# Fitting an antibody to a helix-turn-helix protein

The starting design is an antibody Fv set against a helix-turn-helix protein from Gammaproteobacteria. Its heavy chain rests on a largely hydrophobic patch and the end of a helix, while its light chain reaches along the target's N-terminal stretch. All structures and binding effects described here are computed, and none has been measured.

Target sequence: MTRNMNTPVARWRARMGLSQRAAAEALGMALSSYQDQERGINRQTGQPIRTPLTLLLACAAIERGIAPVE

Starting design: VH: QVQLVQSGAEVKKPGSSVKVSCKASGGTYPILYLGWVRQAPGQGLEWVGSVIPVLDHTNYARKFQGRVTITADKSSNIAYMELTSLRFEDTAVYYCARGLNTYESGGPESQSVTLDVWGQGTTVTVSS VL: QSALTQPPSASGSPGQSVTISCTGTYNDIGAYDGVSWYQQHAGKVPKLMIFEVSKRPSGVPDRFSGSKSGNTASLTVSGLQAEDEADYYCSSLDVDTGYLVFGGGTKLTVL

Predicted structure:
């Protein structure tokens, strides 16, 4: 099973040195939802996924060492 | 410019434990990925594990699972690697090294874990 | 965890080019451009020479270059000089496990 490492989320995960499960945990996502985002295709519809802005900002925040709001 | 300074050499008996420290200084941004890599005499580099302090996330190589604990104190920029139940084959130089941080280099680039700054190494000798 | 495969040794004369290979799997080399190369002189700490397959950090001479094809990455040292004699290690993250994987190392001898 080939992984798609060309999405922004996949590249973020590689920079962080995380497995998919650890990345999903870090983002507070179910593993299957994370995997769809990383693949770039909705597995139910087969349609491309545009990465949500909130997800991109979460990845950026984690990479800059910013803790979640409390 | 980030520097990593490690604690001094250790001589330990089999069955004991060692805790090596790694202090980061001189950087603008927090350490995002800190890896521990060891090198036995005459041997190659071997990844032991890592910590991502902002996430409190650790990952350990399978062969060290159950014997290694890596921690980081974000406030002091000191990380630790503790290895327990020491064996003769654990004799090695233990390095800490940080992952390349593109934000310190001024550009957003897609990167993998790349160890751009290395500590001086801590020699751990296990002998009876 | 698996290691990346490198030849145990390589050699060349001053001025020549030498290429060191690094073979892994799809998850650590083929899937993305994540290969790094480290130089280690005897008794010294490793130094990053190449990252993201082909990029050089500041201060690394352009006679060091990298490439990959499929699951095999290559480090090429052109214009070989005596100070290039060192051990060379490739490394990449296995994107399935999150493990950082090293090759076994190649001793480069300058004849």
């Amino acid at each position: 099973m080939t992984r798609n490492m060309n999405t922004p989320v996949a590249r973020w995960r590689a920079r962080m040195g995380l497995s998919q499960r650890a990345a999903a945990e870090a983002l507070g996502m179910a593993l299957s939802s994370y995997q769809d985002q990383e693949r770039g295709i909705n597995r139910q519809t087969g349609q491309p996924i545009r990465t949500p802005l909130t997800l991109l900002l979460a990845c950026a925040a984690i990479e800059r060492g910013i803790a979640p709001v409390e | 410019q980030v520097q990593l300074v490690q604690s001094g050499a250790e001589v330990k008996k089999p069955g004991s434990s060692v805790k090596v420290s790694c202090k980061a200084s001189g950087g603008t941004y927090p350490i995002l990925y800190l890896g521990w890599v060891r090198q036995a005499p005459g041997q190659g580099l071997e990844w032991v594990g890592s910590v991502i302090p902002v996430l409190d996330h650790t990952n350990y190589a399978r062969k060290f699972q159950g014997r290694v604990t890596i921690t980081a104190d974000k406030s002091s920029n000191i990380a630790y690697m503790e290895l327990t139940s020491l064996r003769f084959e654990d004799t090695a130089v233990y390095y800490c090294a940080r992952g390349l941080n593109t934000y310190e280099s001024g550009g957003p680039e897609s990167q993998s874990v790349t160890l751009d700054v290395w500590g001086q190494g801590t020699t751990v000798t296990v002998s009876s | 965890q698996s290691a990346l495969t490198q030849p145990p040794s390589a050699s060349g004369s001053p001025g020549q080019s030498v290429t060191i290979s690094c073979t892994g799997t799809y998850n650590d080399i083929g899937a993305y451009d994540g290969v790094s190369w480290y130089q280690q002189h005897a008794g010294k700490v490793p130094k990053l020479m190449i990252f993201e397959v082909s990029k050089r950090p500041s201060g690394v001479p352009d006679r060091f270059s990298g490439s990959k094809s499929g699951n095999t990455a290559s480090l090429t040292v052109s214009g070989l000089q005596a100070e290039d004699e060192a051990d060379y290690y490739c490394s990449s993250l296995d994107v399935d496990t999150g493990y950082l994987v090293f090759g076994g190392g190649t001793k480069l001898t300058v004849l």

Residues are numbered sequentially along each chain, not by an antibody numbering scheme. Heavy-chain I52, L55 and H57 gather around target L18, and heavy-chain L32 and Y103 meet target E63. Light-chain Y32 and V95 cover target M5, and light-chain D96 forms a salt bridge with target R3. Each mutant is compared with the parent sequence, meaning the best design up to that point.

## The N-terminal edge and the hydrophobic patch

The first mutant, light-chain N27L, replaces an asparagine that only grazes target R3. It scores about level with the parent sequence. Leucine brushes target M1 and R3, probably too lightly for its hydrophobicity to matter.

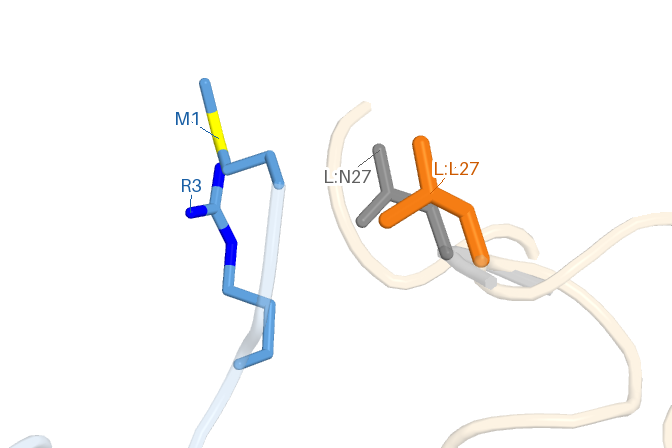
Light-chain N27L near target M1 and R3, with the old side chain gray, the new one orange and target residues blue. In every panel, a dashed line is a polar contact in that particular model; the discussion ignores those that don't recur across predictions.

Heavy-chain L55F is paired with light-chain Y32K. The leucine sits against target L18, A26 and I62, and the tyrosine against target M5 and A14. This mutant is a far poorer predicted binder, and it cannot be placed reliably on the target. Phenylalanine may crowd the patch, or lysine may put charge on a nonpolar surface, but the pair cannot be separated.

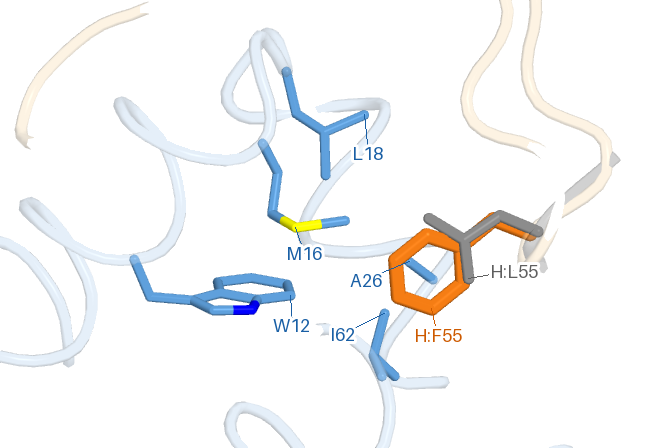
Heavy-chain L55F laid onto the parent sequence's pose, among target W12, M16, L18, A26 and I62.

## CDR-H3 and the rim of the interface

Heavy-chain S110E changes a serine that skims target R15. The substitution is predicted to diminish binding. Glutamate still only skims R15, while heavy-chain Q111 gains contact with target R11. These contacts do not explain the loss, but they show that an acid placed near an arginine need not form a salt bridge.

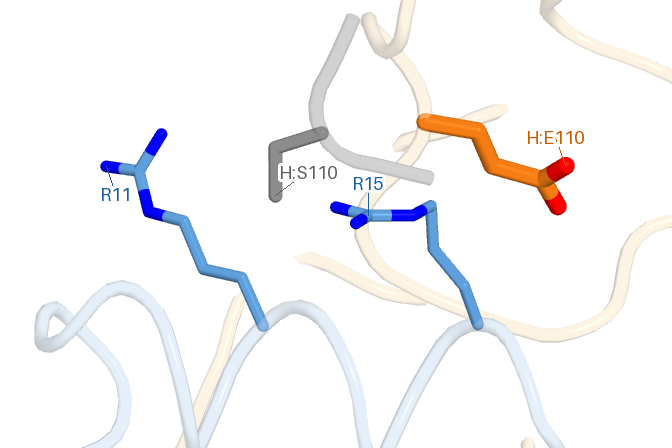
Heavy-chain S110E beside target R11 and R15.

Next come heavy-chain S112D, at a serine lightly touching target A14 and R15, and light-chain Y26L, at a tyrosine that lies on target T2 and hydrogen-bonds to the R3 backbone. The prediction hardly moves. Aspartate stays marginal and leucine merely brushes R3. Light-chain N27 picks up a hydrogen bond to R3, perhaps compensating for the lost one.

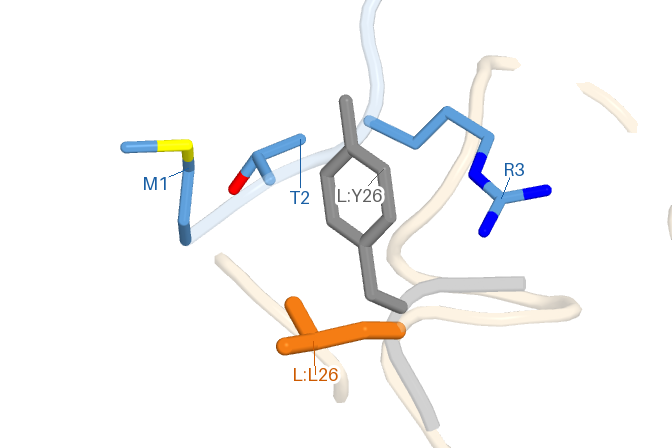
Light-chain Y26L alongside target M1, T2 and R3.

Light-chain Y26R replaces the same tyrosine, together with heavy-chain L32M, whose leucine rests on target E63. The mutant comes out even in the prediction. Methionine keeps the E63 contact, arginine finds no lasting partner, and light-chain N27 again bonds to target R3. The tyrosine appears dispensable.

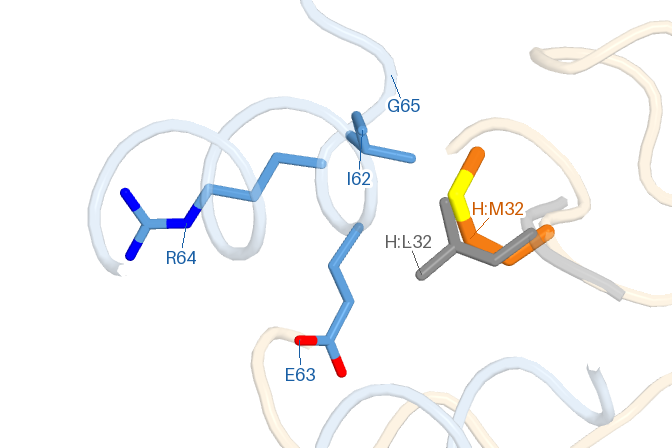
Heavy-chain L32M near target I62, E63, R64 and G65.

Light-chain A31S adds a hydroxyl to an alanine at the fringe of target M5. Predicted binding is essentially unchanged. Serine stays just as peripheral, apparently with no use for its hydroxyl.

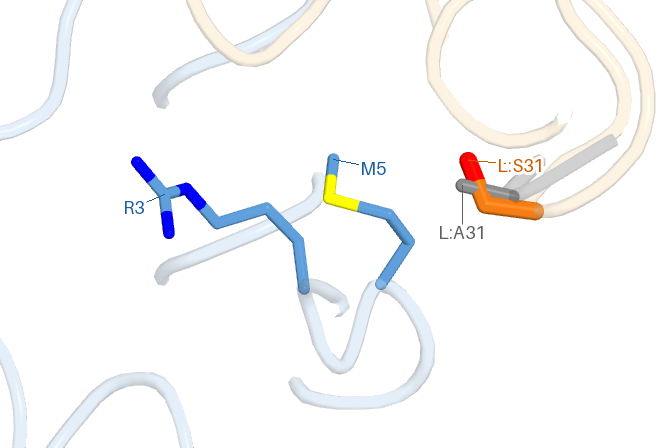
Light-chain A31S near target R3 and M5.

Light-chain Y26W and V95P alter both the tyrosine on target T2 and R3 and a valine that covers target M5 while its backbone hydrogen-bonds to target R13. The pair scores below the parent sequence. Tryptophan shifts to target M1, and proline keeps the R13 bond but trades M5 for R3. Since other replacements of light-chain Y26 are tolerated, losing M5 is a plausible cause, though tryptophan could contribute.

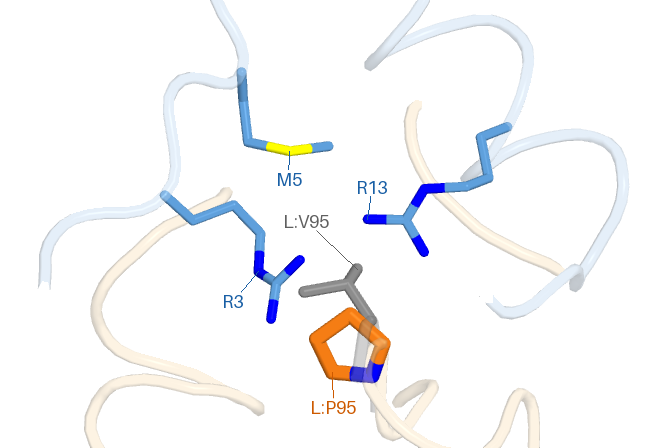
Light-chain V95P with target R3, M5 and R13.

Heavy-chain Y33D and Y103D replace one tyrosine grazing target M16 and G17 and another lying on target E63 and R64. The mutant scores much like the parent sequence. D33 just reaches M16, D103 disengages, and heavy-chain L32 loses target E63, which heavy-chain E109 now approaches with a like charge. New hydrogen bonds from heavy-chain S112 to the target R15 backbone may offset these costs.

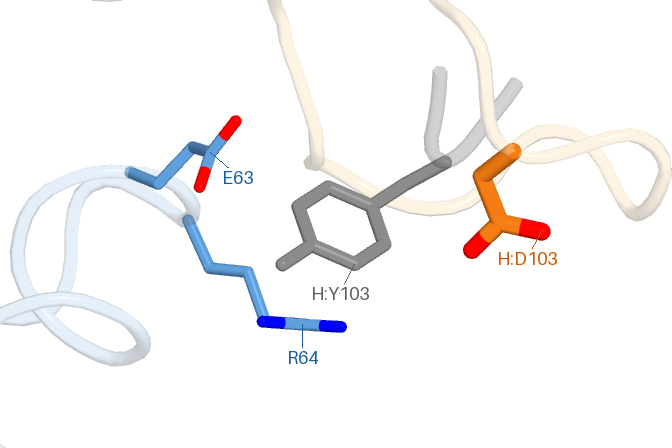
Heavy-chain Y103D near target E63 and R64.

Heavy-chain S110E returns at the serine near target R15, now with light-chain L93Q, whose leucine contacts target A14 and G17. The combination comes out behind in the prediction. Glutamate only brushes target R11 and R15, and glutamine keeps G17 but loses A14. S110E is unfavorable alone, so the glutamine's share is unclear.

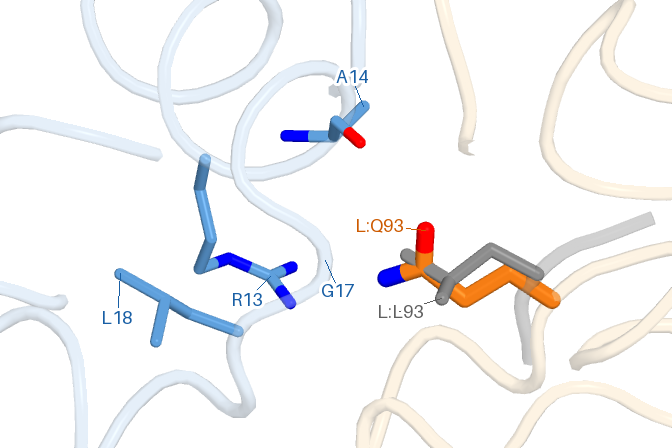
Light-chain L93Q beside target R13, A14, G17 and L18.

Heavy-chain L32P and S112G change the leucine on target E63 and the serine bordering target A14 and R15. There is no appreciable predicted effect. Proline touches target M16 and E63 only faintly, glycine remains marginal, and the backbone of heavy-chain S110 gains a hydrogen bond to R15. Close contact with E63 seems optional.

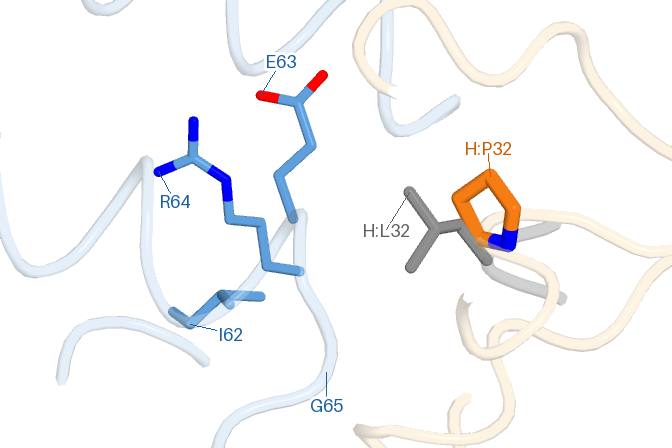
Heavy-chain L32P near target I62, E63, R64 and G65.

## CDR-H2 and CDR-L3 around target L18 and M5

Heavy-chain L55R alters the leucine on target L18, A26 and I62, while heavy-chain S112I alters the serine at the edge of target A14 and R15. This mutant scores far below the parent sequence, and no dependable binding arrangement emerges. Burying arginine's charge in a hydrophobic patch is a likely cause. Both L55 mutants fare badly, although neither isolates that position.

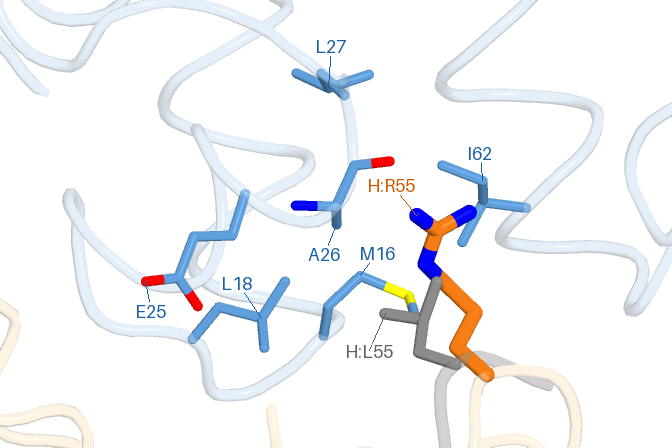
Heavy-chain L55R laid onto the parent sequence's pose, near target M16, L18, E25, A26, L27 and I62.

Light-chain V95I and G98A each add one carbon, to the valine on target M5 and R13 and to a glycine skirting target G17, L18 and S19. Together they are predicted to boost binding, and the mutant becomes the parent sequence. Isoleucine keeps M5 and the R13 bond while adding target R3, and alanine settles against L18 and S19. Heavy-chain Y33 also meets target G17, and the heavy-chain S110 backbone bonds to target R15. The extra carbons probably fill small gaps, though their separate contributions are unknown.

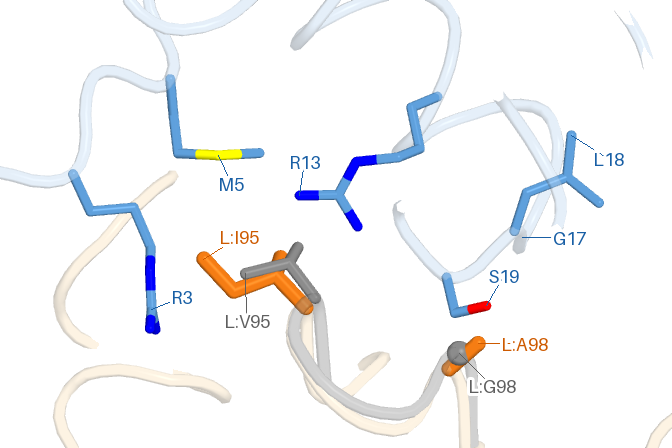
Light-chain V95I and G98A with target R3, M5, R13, G17, L18 and S19.

Light-chain I95W further enlarges the residue now touching target R3, M5 and R13. It is predicted to diminish binding sharply. Tryptophan keeps the backbone bond and contacts target M5, A10, R13 and E38. However, light-chain Y32 and L93 lose target A14, and light-chain Y26 loses its bond to R3. The large ring seems to gain its own contacts by displacing its neighbors.

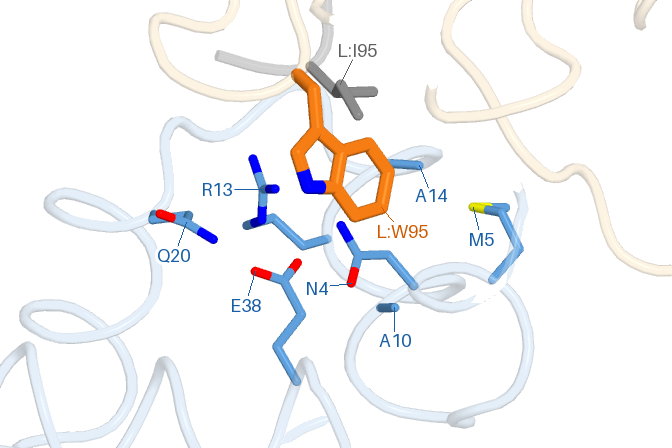
Light-chain I95W among target M5, A10, R13, A14 and E38.

## CDR-H1, CDR-H3 and the target's helix ends

Heavy-chain P30R and G99K replace a proline that grazes target R64 and a glycine with no persistent target contact. The mutant comes out ahead in the prediction and takes over as the parent sequence. Arginine hydrogen-bonds to the backbone of target G65, and lysine to that of target R15. Meanwhile heavy-chain L32 and Y103 release target E63, and heavy-chain Y33 releases G17. Backbone carbonyls near helix ends often lack partners, which may explain why long, positive donors suit an already arginine-rich target.

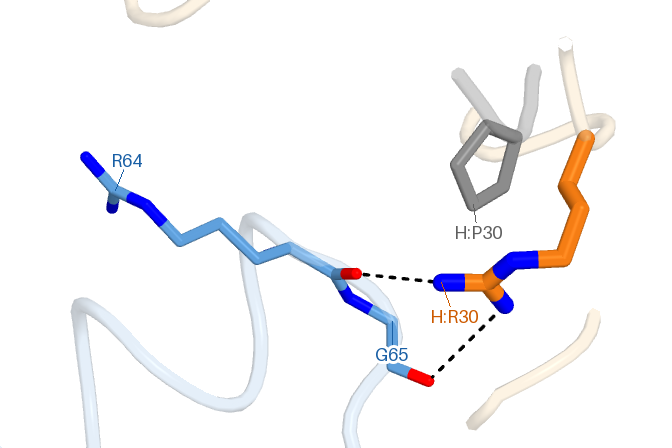
Heavy-chain P30R beside target R64 and G65.

Heavy-chain L115F changes a leucine that makes no sustained contact with the target. The result is a better predicted binder, which is carried forward. Phenylalanine stays off the target too, but CDR-H3 engages differently: heavy-chain Y103 moves from target R64 to R15, the heavy-chain P108 backbone bonds to target R11, and heavy-chain Q111 bonds to the target M5 backbone. The ring probably acts indirectly, by supporting the loop's shape.

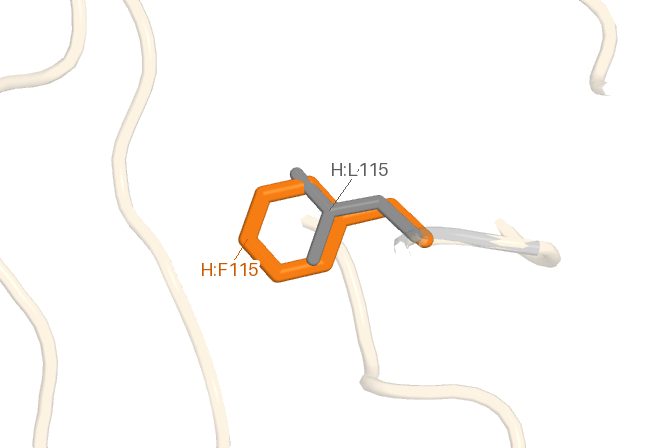
Heavy-chain L115F, with no target residue close enough to be drawn.

Heavy-chain R30Q replaces the arginine that now bonds to the backbones of target R64 and G65. It scores on a par with the parent sequence. Glutamine keeps the G65 bond, so positive charge appears unnecessary here.

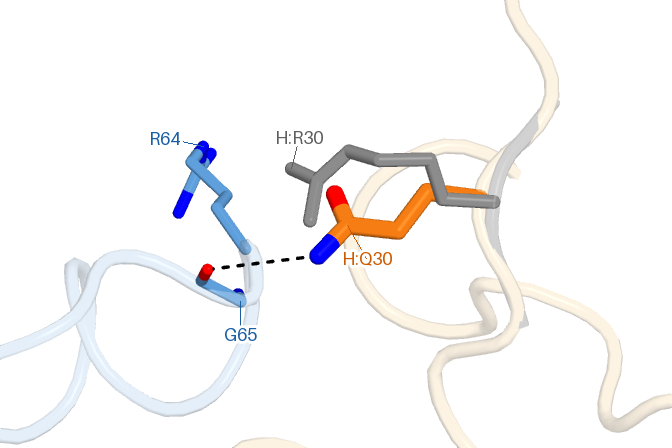
Heavy-chain R30Q beside target R64 and G65.

Heavy-chain K99G and light-chain I95V restore two starting residues. In the parent sequence, lysine lies along target R15 and bonds to its backbone, while isoleucine contacts target R3, M5, R13 and A14. The mutant falls far behind in the prediction. Glycine loses the target, and valine retains only M5 and the R13 bond. Heavy-chain P108 and S110 lose their backbone bonds, and heavy-chain Y103 returns from R15 to R64. Light-chain L93 regains A14, evidently to little benefit. At least one of the two replaced residues seems central to the fit.

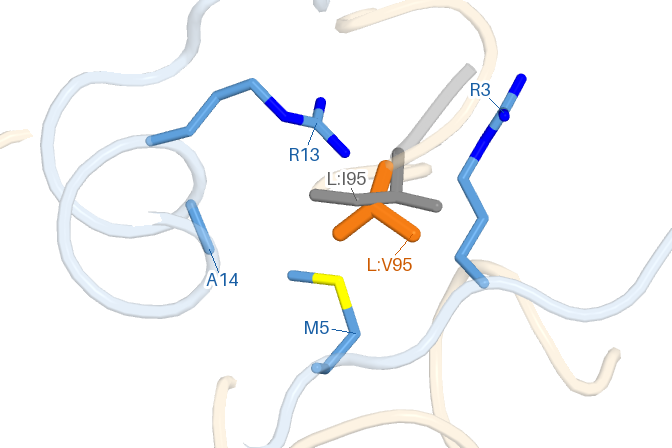
Light-chain I95V with target R3, M5, R13 and A14.

Heavy-chain R30N shortens the donor to target R64 and G65, and heavy-chain E109R reverses a charge at the margin of target R11. Predicted binding stays about the same. Asparagine makes no lasting contact, while the new arginine lies against R11 despite their like charges. Packing may offset repulsion, and the bonds from position 30 look expendable, which points toward K99 as the more useful half of the earlier pair.

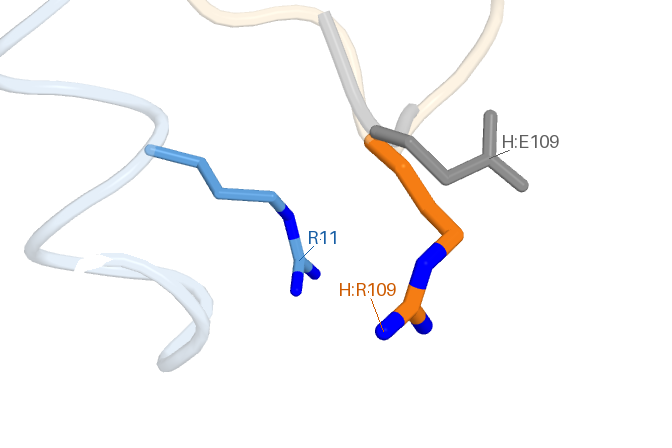
Heavy-chain E109R next to target R11.

## What the target wants from a binder

The best design carries heavy-chain P30R, G99K and L115F with light-chain V95I and G98A. It is a far better predicted binder than the start, with a confidently modelled interface.

Final design: VH: QVQLVQSGAEVKKPGSSVKVSCKASGGTYRILYLGWVRQAPGQGLEWVGSVIPVLDHTNYARKFQGRVTITADKSSNIAYMELTSLRFEDTAVYYCARKLNTYESGGPESQSVTFDVWGQGTTVTVSS VL: QSALTQPPSASGSPGQSVTISCTGTYNDIGAYDGVSWYQQHAGKVPKLMIFEVSKRPSGVPDRFSGSKSGNTASLTVSGLQAEDEADYYCSSLDIDTAYLVFGGGTKLTVL

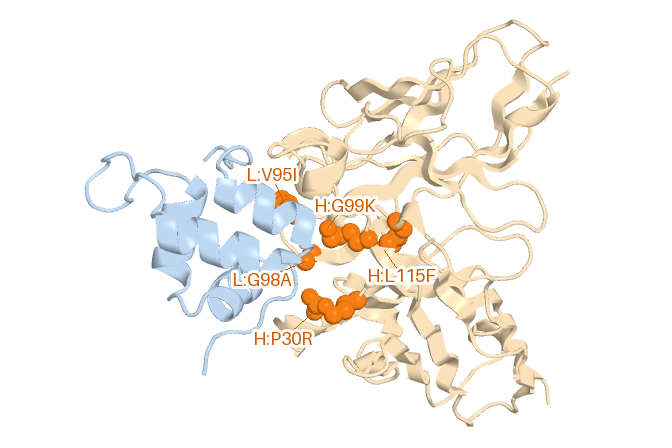
The final complex, with the target pale blue, the binder pale orange and side chains that differ from the start as orange spheres.

The predictions favor close, moderately sized hydrophobic contacts. Heavy-chain I52, L55 and H57 surround target L18, with leucine the safest choice at 55. Light-chain Y32 and I95 cover target M5 and A14, a small alanine at light-chain 98 meets target L18 and S19, and light-chain D96 keeps its salt bridge to target R3.

Around target R15, they favor a long hydrogen-bond donor such as lysine at heavy-chain 99, serine at heavy-chain 110, and phenylalanine behind the loop at heavy-chain 115. Light-chain 26, 27 and 31 and heavy-chain 30 and 32 tolerate the changes tried, apart from some doubt over tryptophan at 26.

They disfavor tryptophan at light-chain 95 and glutamate at heavy-chain 110. On evidence from paired substitutions only, they also argue against bulk or charge at heavy-chain 55, lysine at light-chain 32 and proline at light-chain 95.